Lecture notes: building a nanobody interface on a phenylacetic acid degradation-like protein

The target is a phenylacetic acid degradation-like protein from Gammaproteobacteria, possibly one domain of a longer chain. The site posed a mixed chemical problem. Much of it was greasy, built from leucine, methionine, valine, proline and aromatic side chains on helices and strands. Set among these were acidic residues, which are costly to bury without a partner, and stretches of backbone whose polar groups also needed partners. A binder therefore had to cover oil and satisfy charge on the same small surface.

The binder was a nanobody, a single antibody domain that makes contact mostly through three loops, CDR1, CDR2 and CDR3. Both chains are numbered sequentially from their first residue.

Target sequence: MTLFHHSNHLYTVHAIAMCNMAELAGGMMADVSIPVNSHWIPVGMTVEYLKKAKIDLTARAQGENIDWNTEGDKLLPVEVKDTEGNVVFKAEITMNVRIT

Starting nanobody sequence: QVQLVESGGRLVQTGGSLRLSCAASGDLSSYKFVGWFRQAPGKEREFVAAIDNRYDRLYYADSVAGRFTISRDNAKNTVALQMNSLKPEDTAIYYCAAFPDGWFSRGNFYWGQGTQVTVSS

Here is the predicted structure of the unmutated complex.
């Protein structure tokens, strides 16, 4: 689970920056969660822009219901929240896990 | 495949400063993100700072924003973390990381071995 801050000088956060936050958070979750004899392949992402995003956003990958120890596609939710706890952006990243 | 070697970790006092450096065997500017993570005893590895190479943007964890500065030296092929106003909660092993991109290709963070930073009161 990765939390990080992004801001810009216009009080709003560009949509592509939230996608980048989701990719970083999701990639870290996959990389630290899968078995030592495995690897992951990111194969897709769907996104929803839910609310105008202001500065001071936090991204959280939500991997607690994912079985990282089996092969196949994992649907990894990522939420981006503002400082008031509002979800402003959602992503669902499809991660394919292969056991070698 | 890049190999990453961190250096500069040591014992410092609260309020002190420290600069970490990460040397790489391959071109760091070709990766989507390069950055720093840390892991304190008994805790999960957490994000500290990263450079988004595609958009030349810097990202910082809330806990370090304003105190830490990430930078890249393309001539030396290194990434550095300048840490100021250090607190005991900054005590951790600091890892350099590089994240190649590529949808439909093997995802992987390339991790260094880590360098220990200890901040005493």
């Amino acid at each position: 689970m990765t939390l990080f801050h992004h801001s810009n000088h216009l009080y709003t956060v560009h949509a592509i920056a939230m996608c980048n936050m989701a990719e970083l958070a999701g990639g870290m979750m996959a990389d630290v969660s899968i078995p030592v004899n495995s690897h992951w392949i990111p194969v897709g992402m769907t996104v929803e822009y839910l609310k105008k995003a202001k500065i001071d956003l936090t991204a959280r990958a939500q991997g607690e219901n994912i079985d990282w120890n089996t092969e196949g596609d994992k649907l990894l939710p990522v939420e981006v929240k503002d400082t008031e706890g509002n979800v402003v952006f959602k992503a669902e990243i499809t991660m394919n896990v292969r056991i070698t | 495949q890049v190999q990453l070697v961190e250096s500069g970790g040591r014992l410092v006092q609260t309020g002190g400063s420290l600069r970490l450096s990460c040397a790489a065997s391959g071109d760091l500017s070709s990766y989507k993100f390069v950055g720093w993570f840390r892991q304190a005893p008994g805790k999960e590895r957490e994000f500290v700072a990263a450079i988004d190479n595609r958009y030349d943007r810097l990202y910082y964890a809330d806990s370090v924003a304003g105190r830490f500065t990430i930078s890249r030296d393309n001539a030396k092929n290194t990434v550095a973390l300048q840490m100021n106003s250090l607190k005991p909660e900054d005590t951790a092993i600091y890892y350099c990381a590089a994240f190649p991109d590529g949808w439909f290709s093997r995802g992987n963070f390339y991790w260094g071995q880590g360098t220990q930073v200890t901040v005493s009161s």

In the starting model, binder K32 in CDR1 formed a salt bridge with target E23. In CDR3, W103 covered E23, P42, V43, G44 and M45, F109 lay against L24, G27, M28 and D31, and G107 paired backbone to backbone with W40. Structures and binding outcomes alike are a model's plausible estimates; nothing here was measured. Each variant below was compared with the working design of its moment.

The first variant was K32M+R54Y+S105Q. Carrying these substitutions, the binder was predicted to attach to the target less firmly, so the working design stayed as it was. K32 had held the salt bridge with E23, R54 in CDR2 had no steady contact, and S105 in CDR3 only grazed W40, I41 and P42. The model found no reliable placement for the variant, but methionine has no charge to offer E23, which probably contributed.

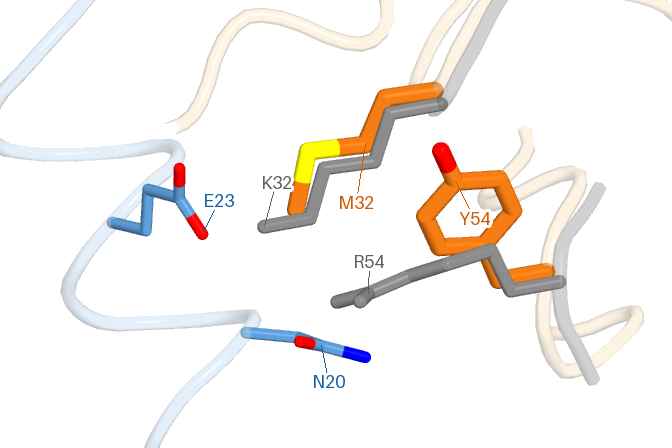
K32M+R54Y beside target residues N20 and E23, with the old side chains in gray, the new ones in orange and the target in blue. Dashes in these pictures mark polar contacts in a single prediction; the description keeps to bonds found in a majority of the models.

Next came Y55F+Y59F in CDR2 with W103L in CDR3. In our computational screen, Y55F+Y59F+W103L was predicted to weaken binding, and it was set aside. Y55 had packed on I16, Y59 on F4, and W103 on the E23 and P42 to M45 surface. No dependable pose emerged. Leucine is smaller than tryptophan and probably covers less of that surface, though the lost tyrosine hydroxyls could also matter.

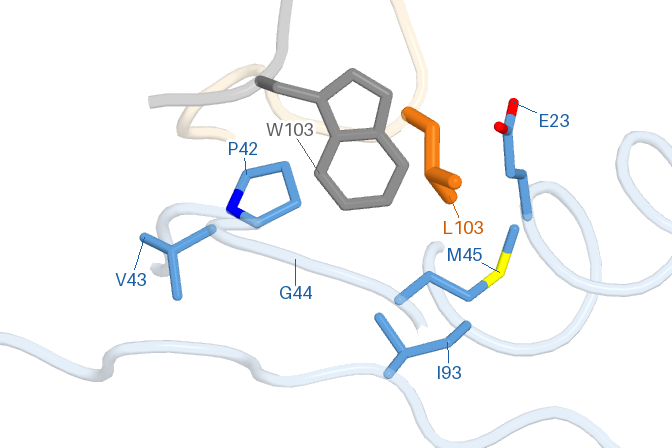
W103L, laid onto the earlier design's pose, beside target residues E23, P42, V43, G44, M45 and I93.

The next pair was K32R in CDR1 and R57P in CDR2. Swapped into the working design, the K32R+R57P change was predicted to leave binding about the same, and it was not carried forward. R32 kept the salt bridge with E23 and added a hydrogen bond to N20. R57 had only brushed H14 and A17, and P57 touched nothing steadily. Since arginine and lysine are both positive, the preserved charge pairing fits the small effect.

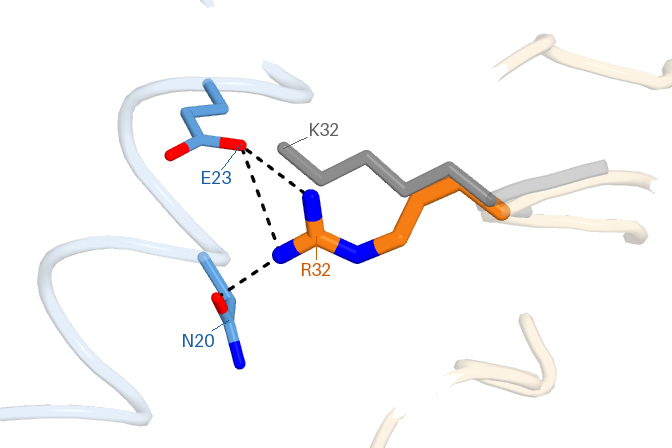
K32R beside target residues N20 and E23.

Three neighbors in CDR3 then changed. Summary line: F99T+R106F+G107P and binding to the target. Predicted direction: sharply downward. The working design was kept. F99 had packed on W40, R106 on H39, and G107 had paired with the backbone of W40. The variant had no trustworthy pose. Proline lacks the backbone N–H of other residues, so G107P may have disturbed that pairing, but the three effects cannot be separated.

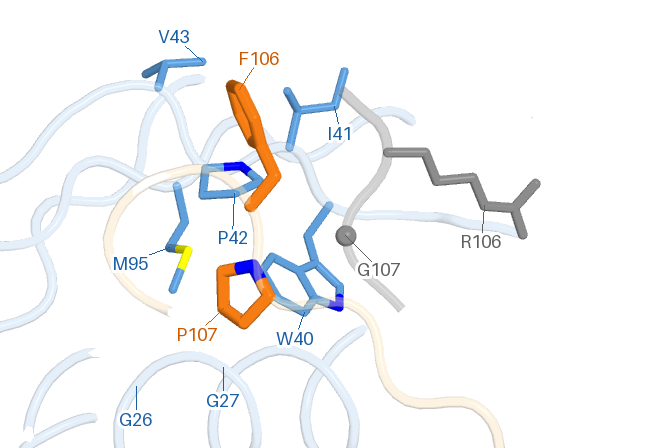
G107P+R106F, laid onto the earlier design's pose, beside target residues G26, G27, W40, I41, P42, V43 and M95.

K32R returned with two CDR3 substitutions. What the K32R+R106G+N108R variant was predicted to do to binding, relative to the working design, was improve it, and it became the new working design. N108 had only grazed D31 and W40. R108 formed a salt bridge with D31, hydrogen-bonded to the backbone of D31 and S38, and packed on D31, I34 and H39. G106 gave up the packing on H39. The new positive charge facing D31 is a likely source of the gain, though not an isolated one.

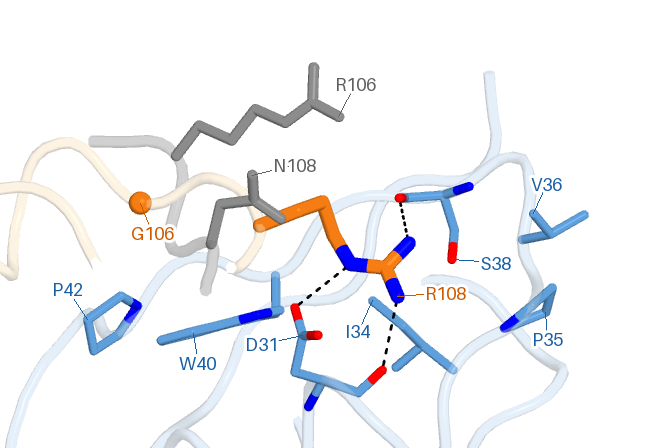
N108R+R106G beside target residues D31, I34, P35, V36, S38, W40 and P42.

The following variant joined Y59L in CDR2 to F109H in CDR3. Carrying Y59L+F109H, the binder was predicted to attach to the target far less firmly, and the working design did not change. Y59 now packed on H5, M21 and L24, while F109 packed on G27, M28, D31 and W40. The variant's own contacts could not be placed with confidence. Histidine is more polar than phenylalanine, probably a poorer match for the greasy part of that pocket.

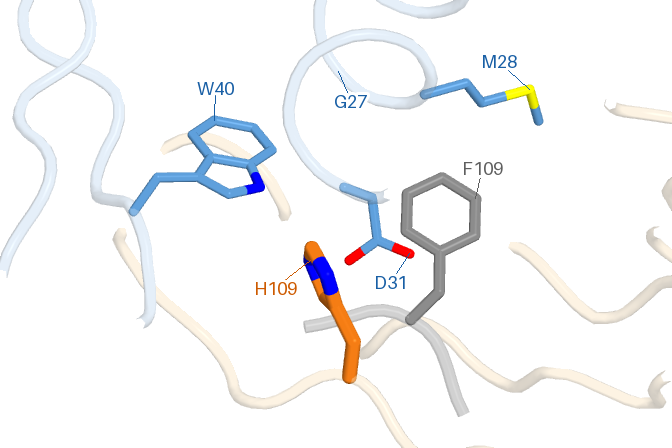
F109H beside target residues G27, M28, D31 and W40.

Two CDR2 positions and one in CDR3 were altered next. In our computational screen, Y55R+L58T+F99R was predicted to weaken binding greatly, and it was dropped. Y55 had packed on I16 and N20, L58 had skimmed F4 and H5, and F99 had packed on W40. No settled pose was available. Replacing F99 with a charged side chain probably cost greasy contact, but the companions may share the blame.

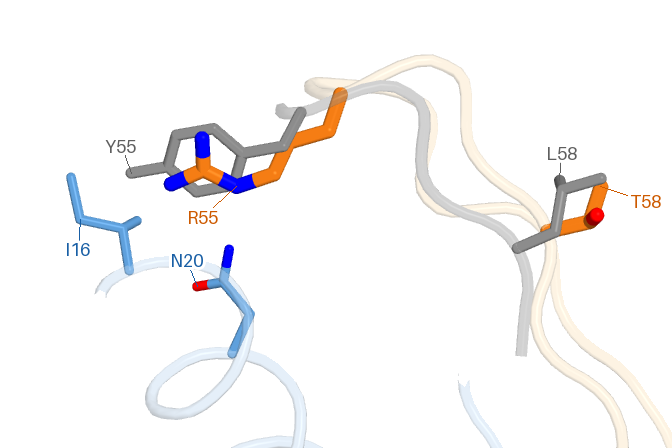
Y55R+L58T beside target residues I16 and N20.

The next variant paired F33G in CDR1 with D52E in CDR2. Swapped into the working design, the F33G+D52E change was predicted to boost binding, and it was carried forward. F33 had packed on L24, and G33 touched nothing steadily. D52 had hydrogen-bonded to N20, while E52 only skimmed it. Elsewhere, F99 moved from W40 to L24 and M28, and F37 gained V32. The direct contacts do not explain the gain; perhaps the smaller glycine let neighbors resettle.

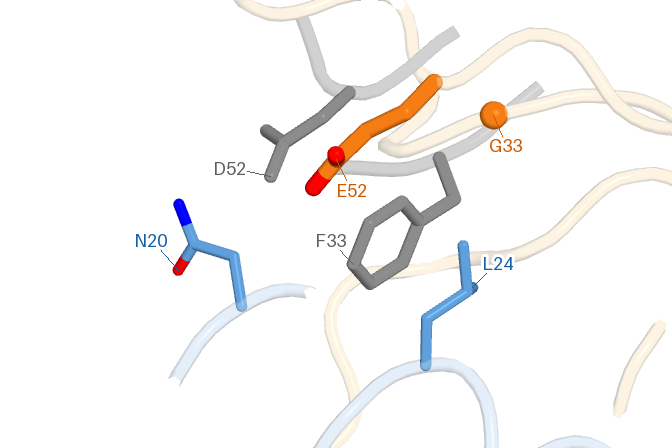
F33G+D52E beside target residues N20 and L24.

Two CDR3 positions were enlarged next. Summary line: G106I+F109W and binding to the target. Predicted direction: strongly downward. The variant was not adopted. I106 packed on H39 and I41, where G106 had only skimmed W40 and I41. W109 kept G27, M28 and D31, with its backbone hydrogen bond to D31, but lost W40. More side chain did not help here, possibly because the added bulk fitted poorly.

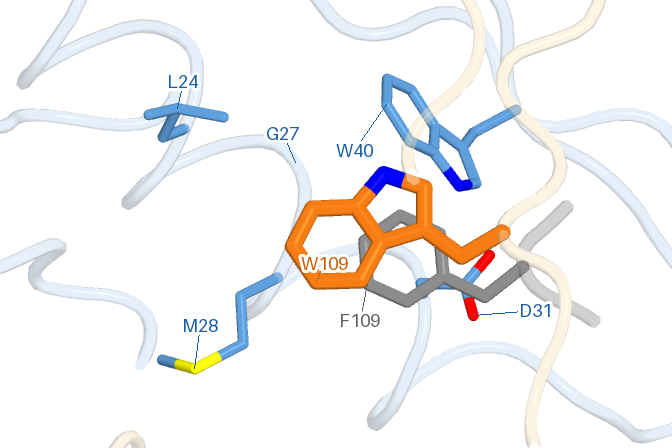
F109W beside target residues L24, G27, M28, D31 and W40.

Another variant combined Y59H in CDR2 with G102W and R108I in CDR3. What the Y59H+G102W+R108I variant was predicted to do to binding, relative to the working design, was reduce it severely, so nothing was carried over. H59 lost M21. W102 gained packing on E23, W40 and P42, where G102 had only skimmed P42. R108, however, had bonded to the backbone of D31, P35 and S38 and paired with the charge of D31, and I108 merely grazed D31. Uncharged isoleucine cannot replace that pairing, a likely part of the loss.

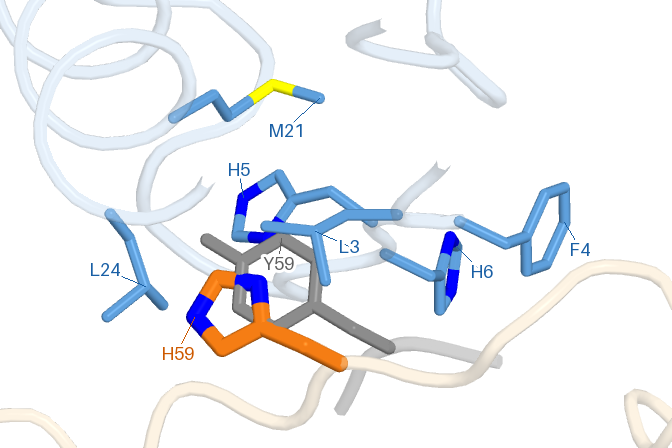
Y59H beside target residues L3, F4, H5, H6, M21 and L24.

L58Q in CDR2 was then joined to F109Q in CDR3. Carrying L58Q+F109Q, the binder was predicted to attach to the target much less firmly, and the working design stood. L58 had lightly touched H5 and H6, and F109 had packed on G27, M28, D31 and W40. The variant's pose was unreliable. Polar glutamine is probably a weak substitute for phenylalanine on this largely greasy patch.

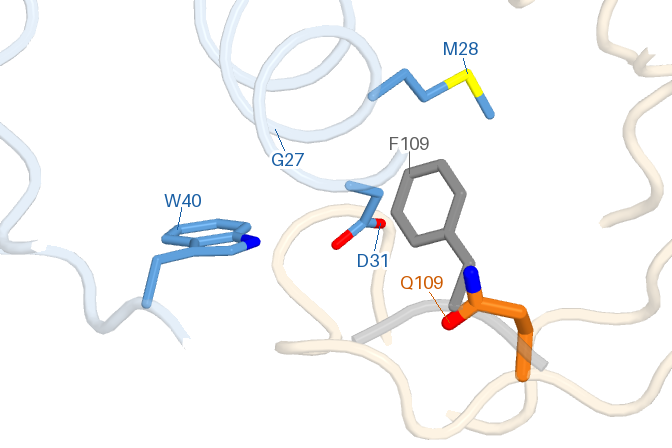
F109Q beside target residues G27, M28, D31 and W40.

The next two substitutions lay close together in CDR3. In our computational screen, G102F+F104S was predicted to strengthen binding, and the variant became the working design. G102 had only skimmed P42, whereas F102 packed on E23, G27, W40, P42, I93 and M95. Position 104 had no steady contact before or after. The new aromatic surface over greasy residues is the likelier source of the gain, though F104S was never tested apart from it.

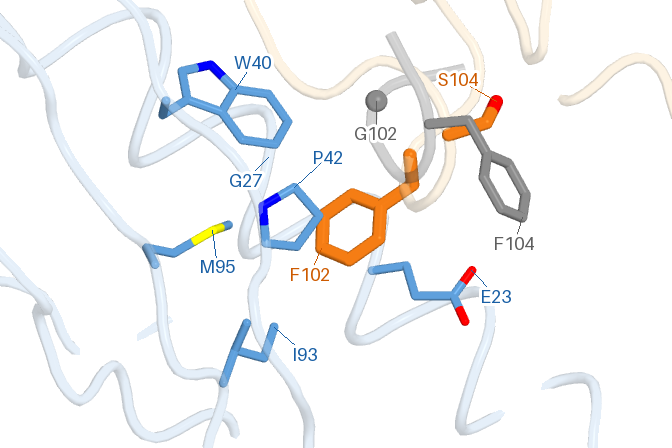
G102F+F104S beside target residues E23, G27, W40, P42, I93 and M95.

Y59W in CDR2 was paired with G107L in CDR3. Swapped into the working design, the Y59W+G107L change was predicted to impair binding badly, and it was left out. W59 kept M21 and L24 but lost L3 and H5. L107 kept the backbone pairing with W40 and added packing on W40 and P42, yet F102 lost P42 and I93. The larger side chains may have crowded their neighbors.

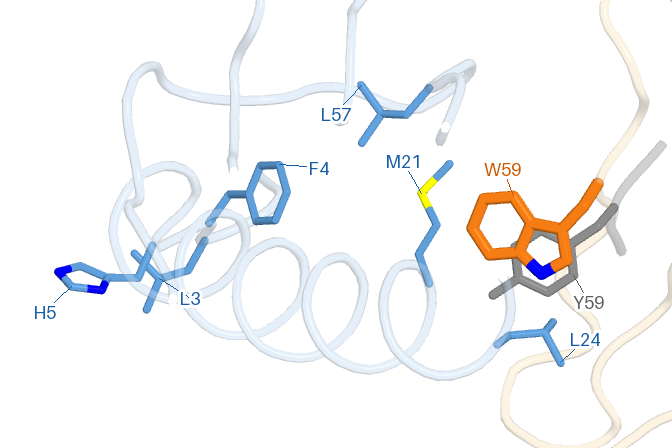
Y59W beside target residues L3, F4, H5, M21, L24 and L57.

The next pair was L58T in CDR2 and R108Y in CDR3. Summary line: L58T+R108Y and binding to the target. Predicted direction: steeply downward. The working design was retained. The backbone of L58 had hydrogen-bonded to H5, and T58 lost that bond. R108 had bonded to the backbone of D31, P35, V36 and S38 and paired with D31, whereas Y108 only packed on H39. Tyrosine brings an aromatic ring but no positive charge, which probably left D31 poorly answered.

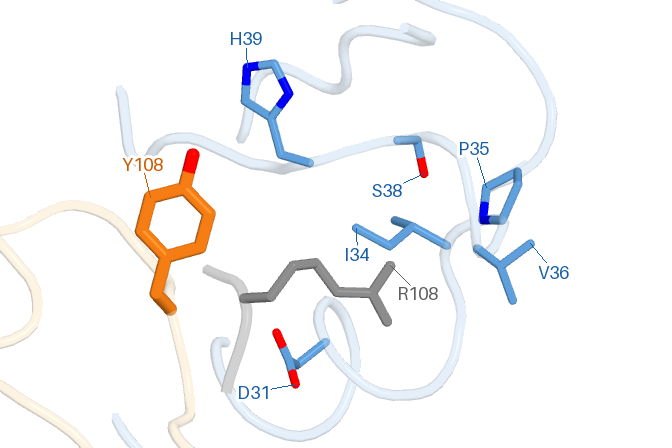
R108Y beside target residues D31, I34, P35, V36, S38 and H39.

Methionine was then placed at two positions, one in CDR2 and one in CDR3. What the R57M+F109M variant was predicted to do to binding, relative to the working design, was reduce it greatly, and it was discarded. R57 had packed on H5 and A17 and hydrogen-bonded to N20, and M57 kept only H5. M109 held M28, D31 and the backbone bond to D31 but lost G27 and W40. Methionine is greasy but not aromatic, so greasiness alone seems not to have been enough.

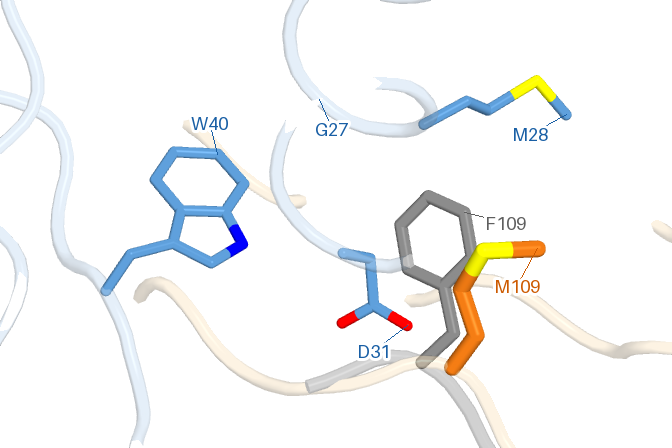
F109M beside target residues G27, M28, D31 and W40.

Y55I in CDR2 was combined with W103K and G106A in CDR3. Carrying Y55I+W103K+G106A, the binder was predicted to attach to the target far less firmly, and the working design was unchanged. Position 55 had no steady contact either way. W103 had hydrogen-bonded to E23 and packed on E23, P42, G44 and M45, and K103 held none of it. A106 gained H39 and I41. Losing the broad aromatic surface of W103 is a plausible main cost.

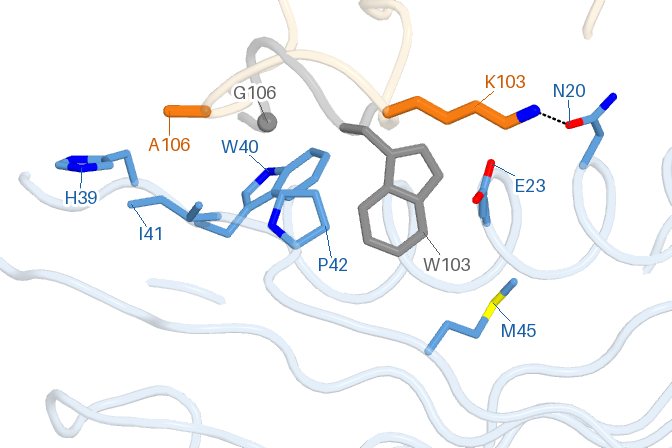
W103K+G106A beside target residues N20, E23, H39, W40, I41, P42 and M45.

Another variant joined Y59W in CDR2 to R108N in CDR3. In our computational screen, Y59W+R108N was predicted to weaken binding heavily, and it was not kept. W59 packed on the same L3, H5, M21 and L24 as Y59. N108 hydrogen-bonded to H39 and to the backbone of S38 and W40, but lost the salt bridge with D31. Asparagine is neutral, so the missing charge pairing probably contributed.

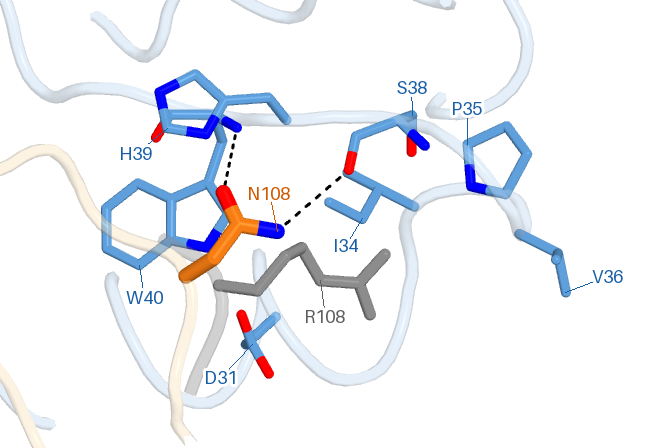
R108N beside target residues D31, I34, P35, V36, S38, H39 and W40.

The overall best was therefore the design carrying K32R+F33G+D52E+G102F+F104S+R106G+N108R, predicted to bind far more strongly than the start, with a confidently modelled interface.

Final nanobody sequence: QVQLVESGGRLVQTGGSLRLSCAASGDLSSYRGVGWFRQAPGKEREFVAAIENRYDRLYYADSVAGRFTISRDNAKNTVALQMNSLKPEDTAIYYCAAFPDFWSSGGRFYWGQGTQVTVSS

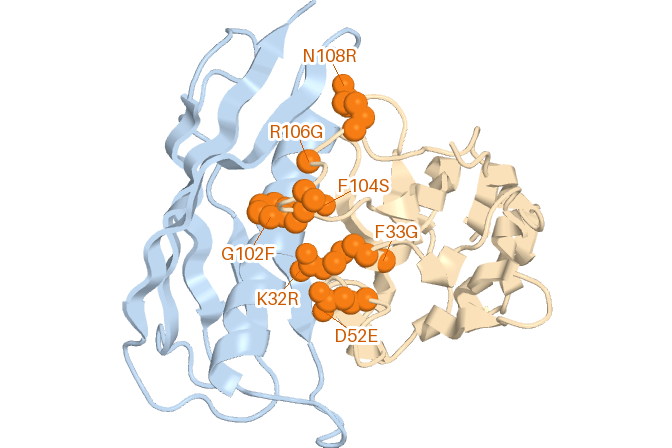
The whole final complex, with the target in pale blue, the binder in pale orange and the side chains that differ from the start as orange spheres.

What does this target want from a binder? Every variant changed at least two positions, so these lessons are what the predictions favor, not proofs. They favor positive charge at two places: R32 facing E23, where lysine may serve nearly as well, and R108 facing D31, where isoleucine, tyrosine and asparagine all appeared in much weaker predicted variants. They favor aromatic side chains over the greasy surface: F99 on L24 and M28, F102 on the strand residues from W40 to M95, W103 on E23 and P42 to M45, and F109 on G27, M28, D31 and W40. At 109, histidine, glutamine, methionine and even tryptophan came with large predicted losses, so both character and size seem to matter. In CDR2, Y59 looks best left as tyrosine, and L58 as leucine.

Glycine appears to suit positions 106 and 107, the latter pairing with the backbone of W40; larger residues there came only in variants predicted to be far weaker. The benefit of F33G+D52E remains unexplained by contacts. The things to avoid are uncharged residues opposite the acids, polar or charged ones on the greasy patch, and the assumption that more bulk or more contacts must mean stronger predicted binding.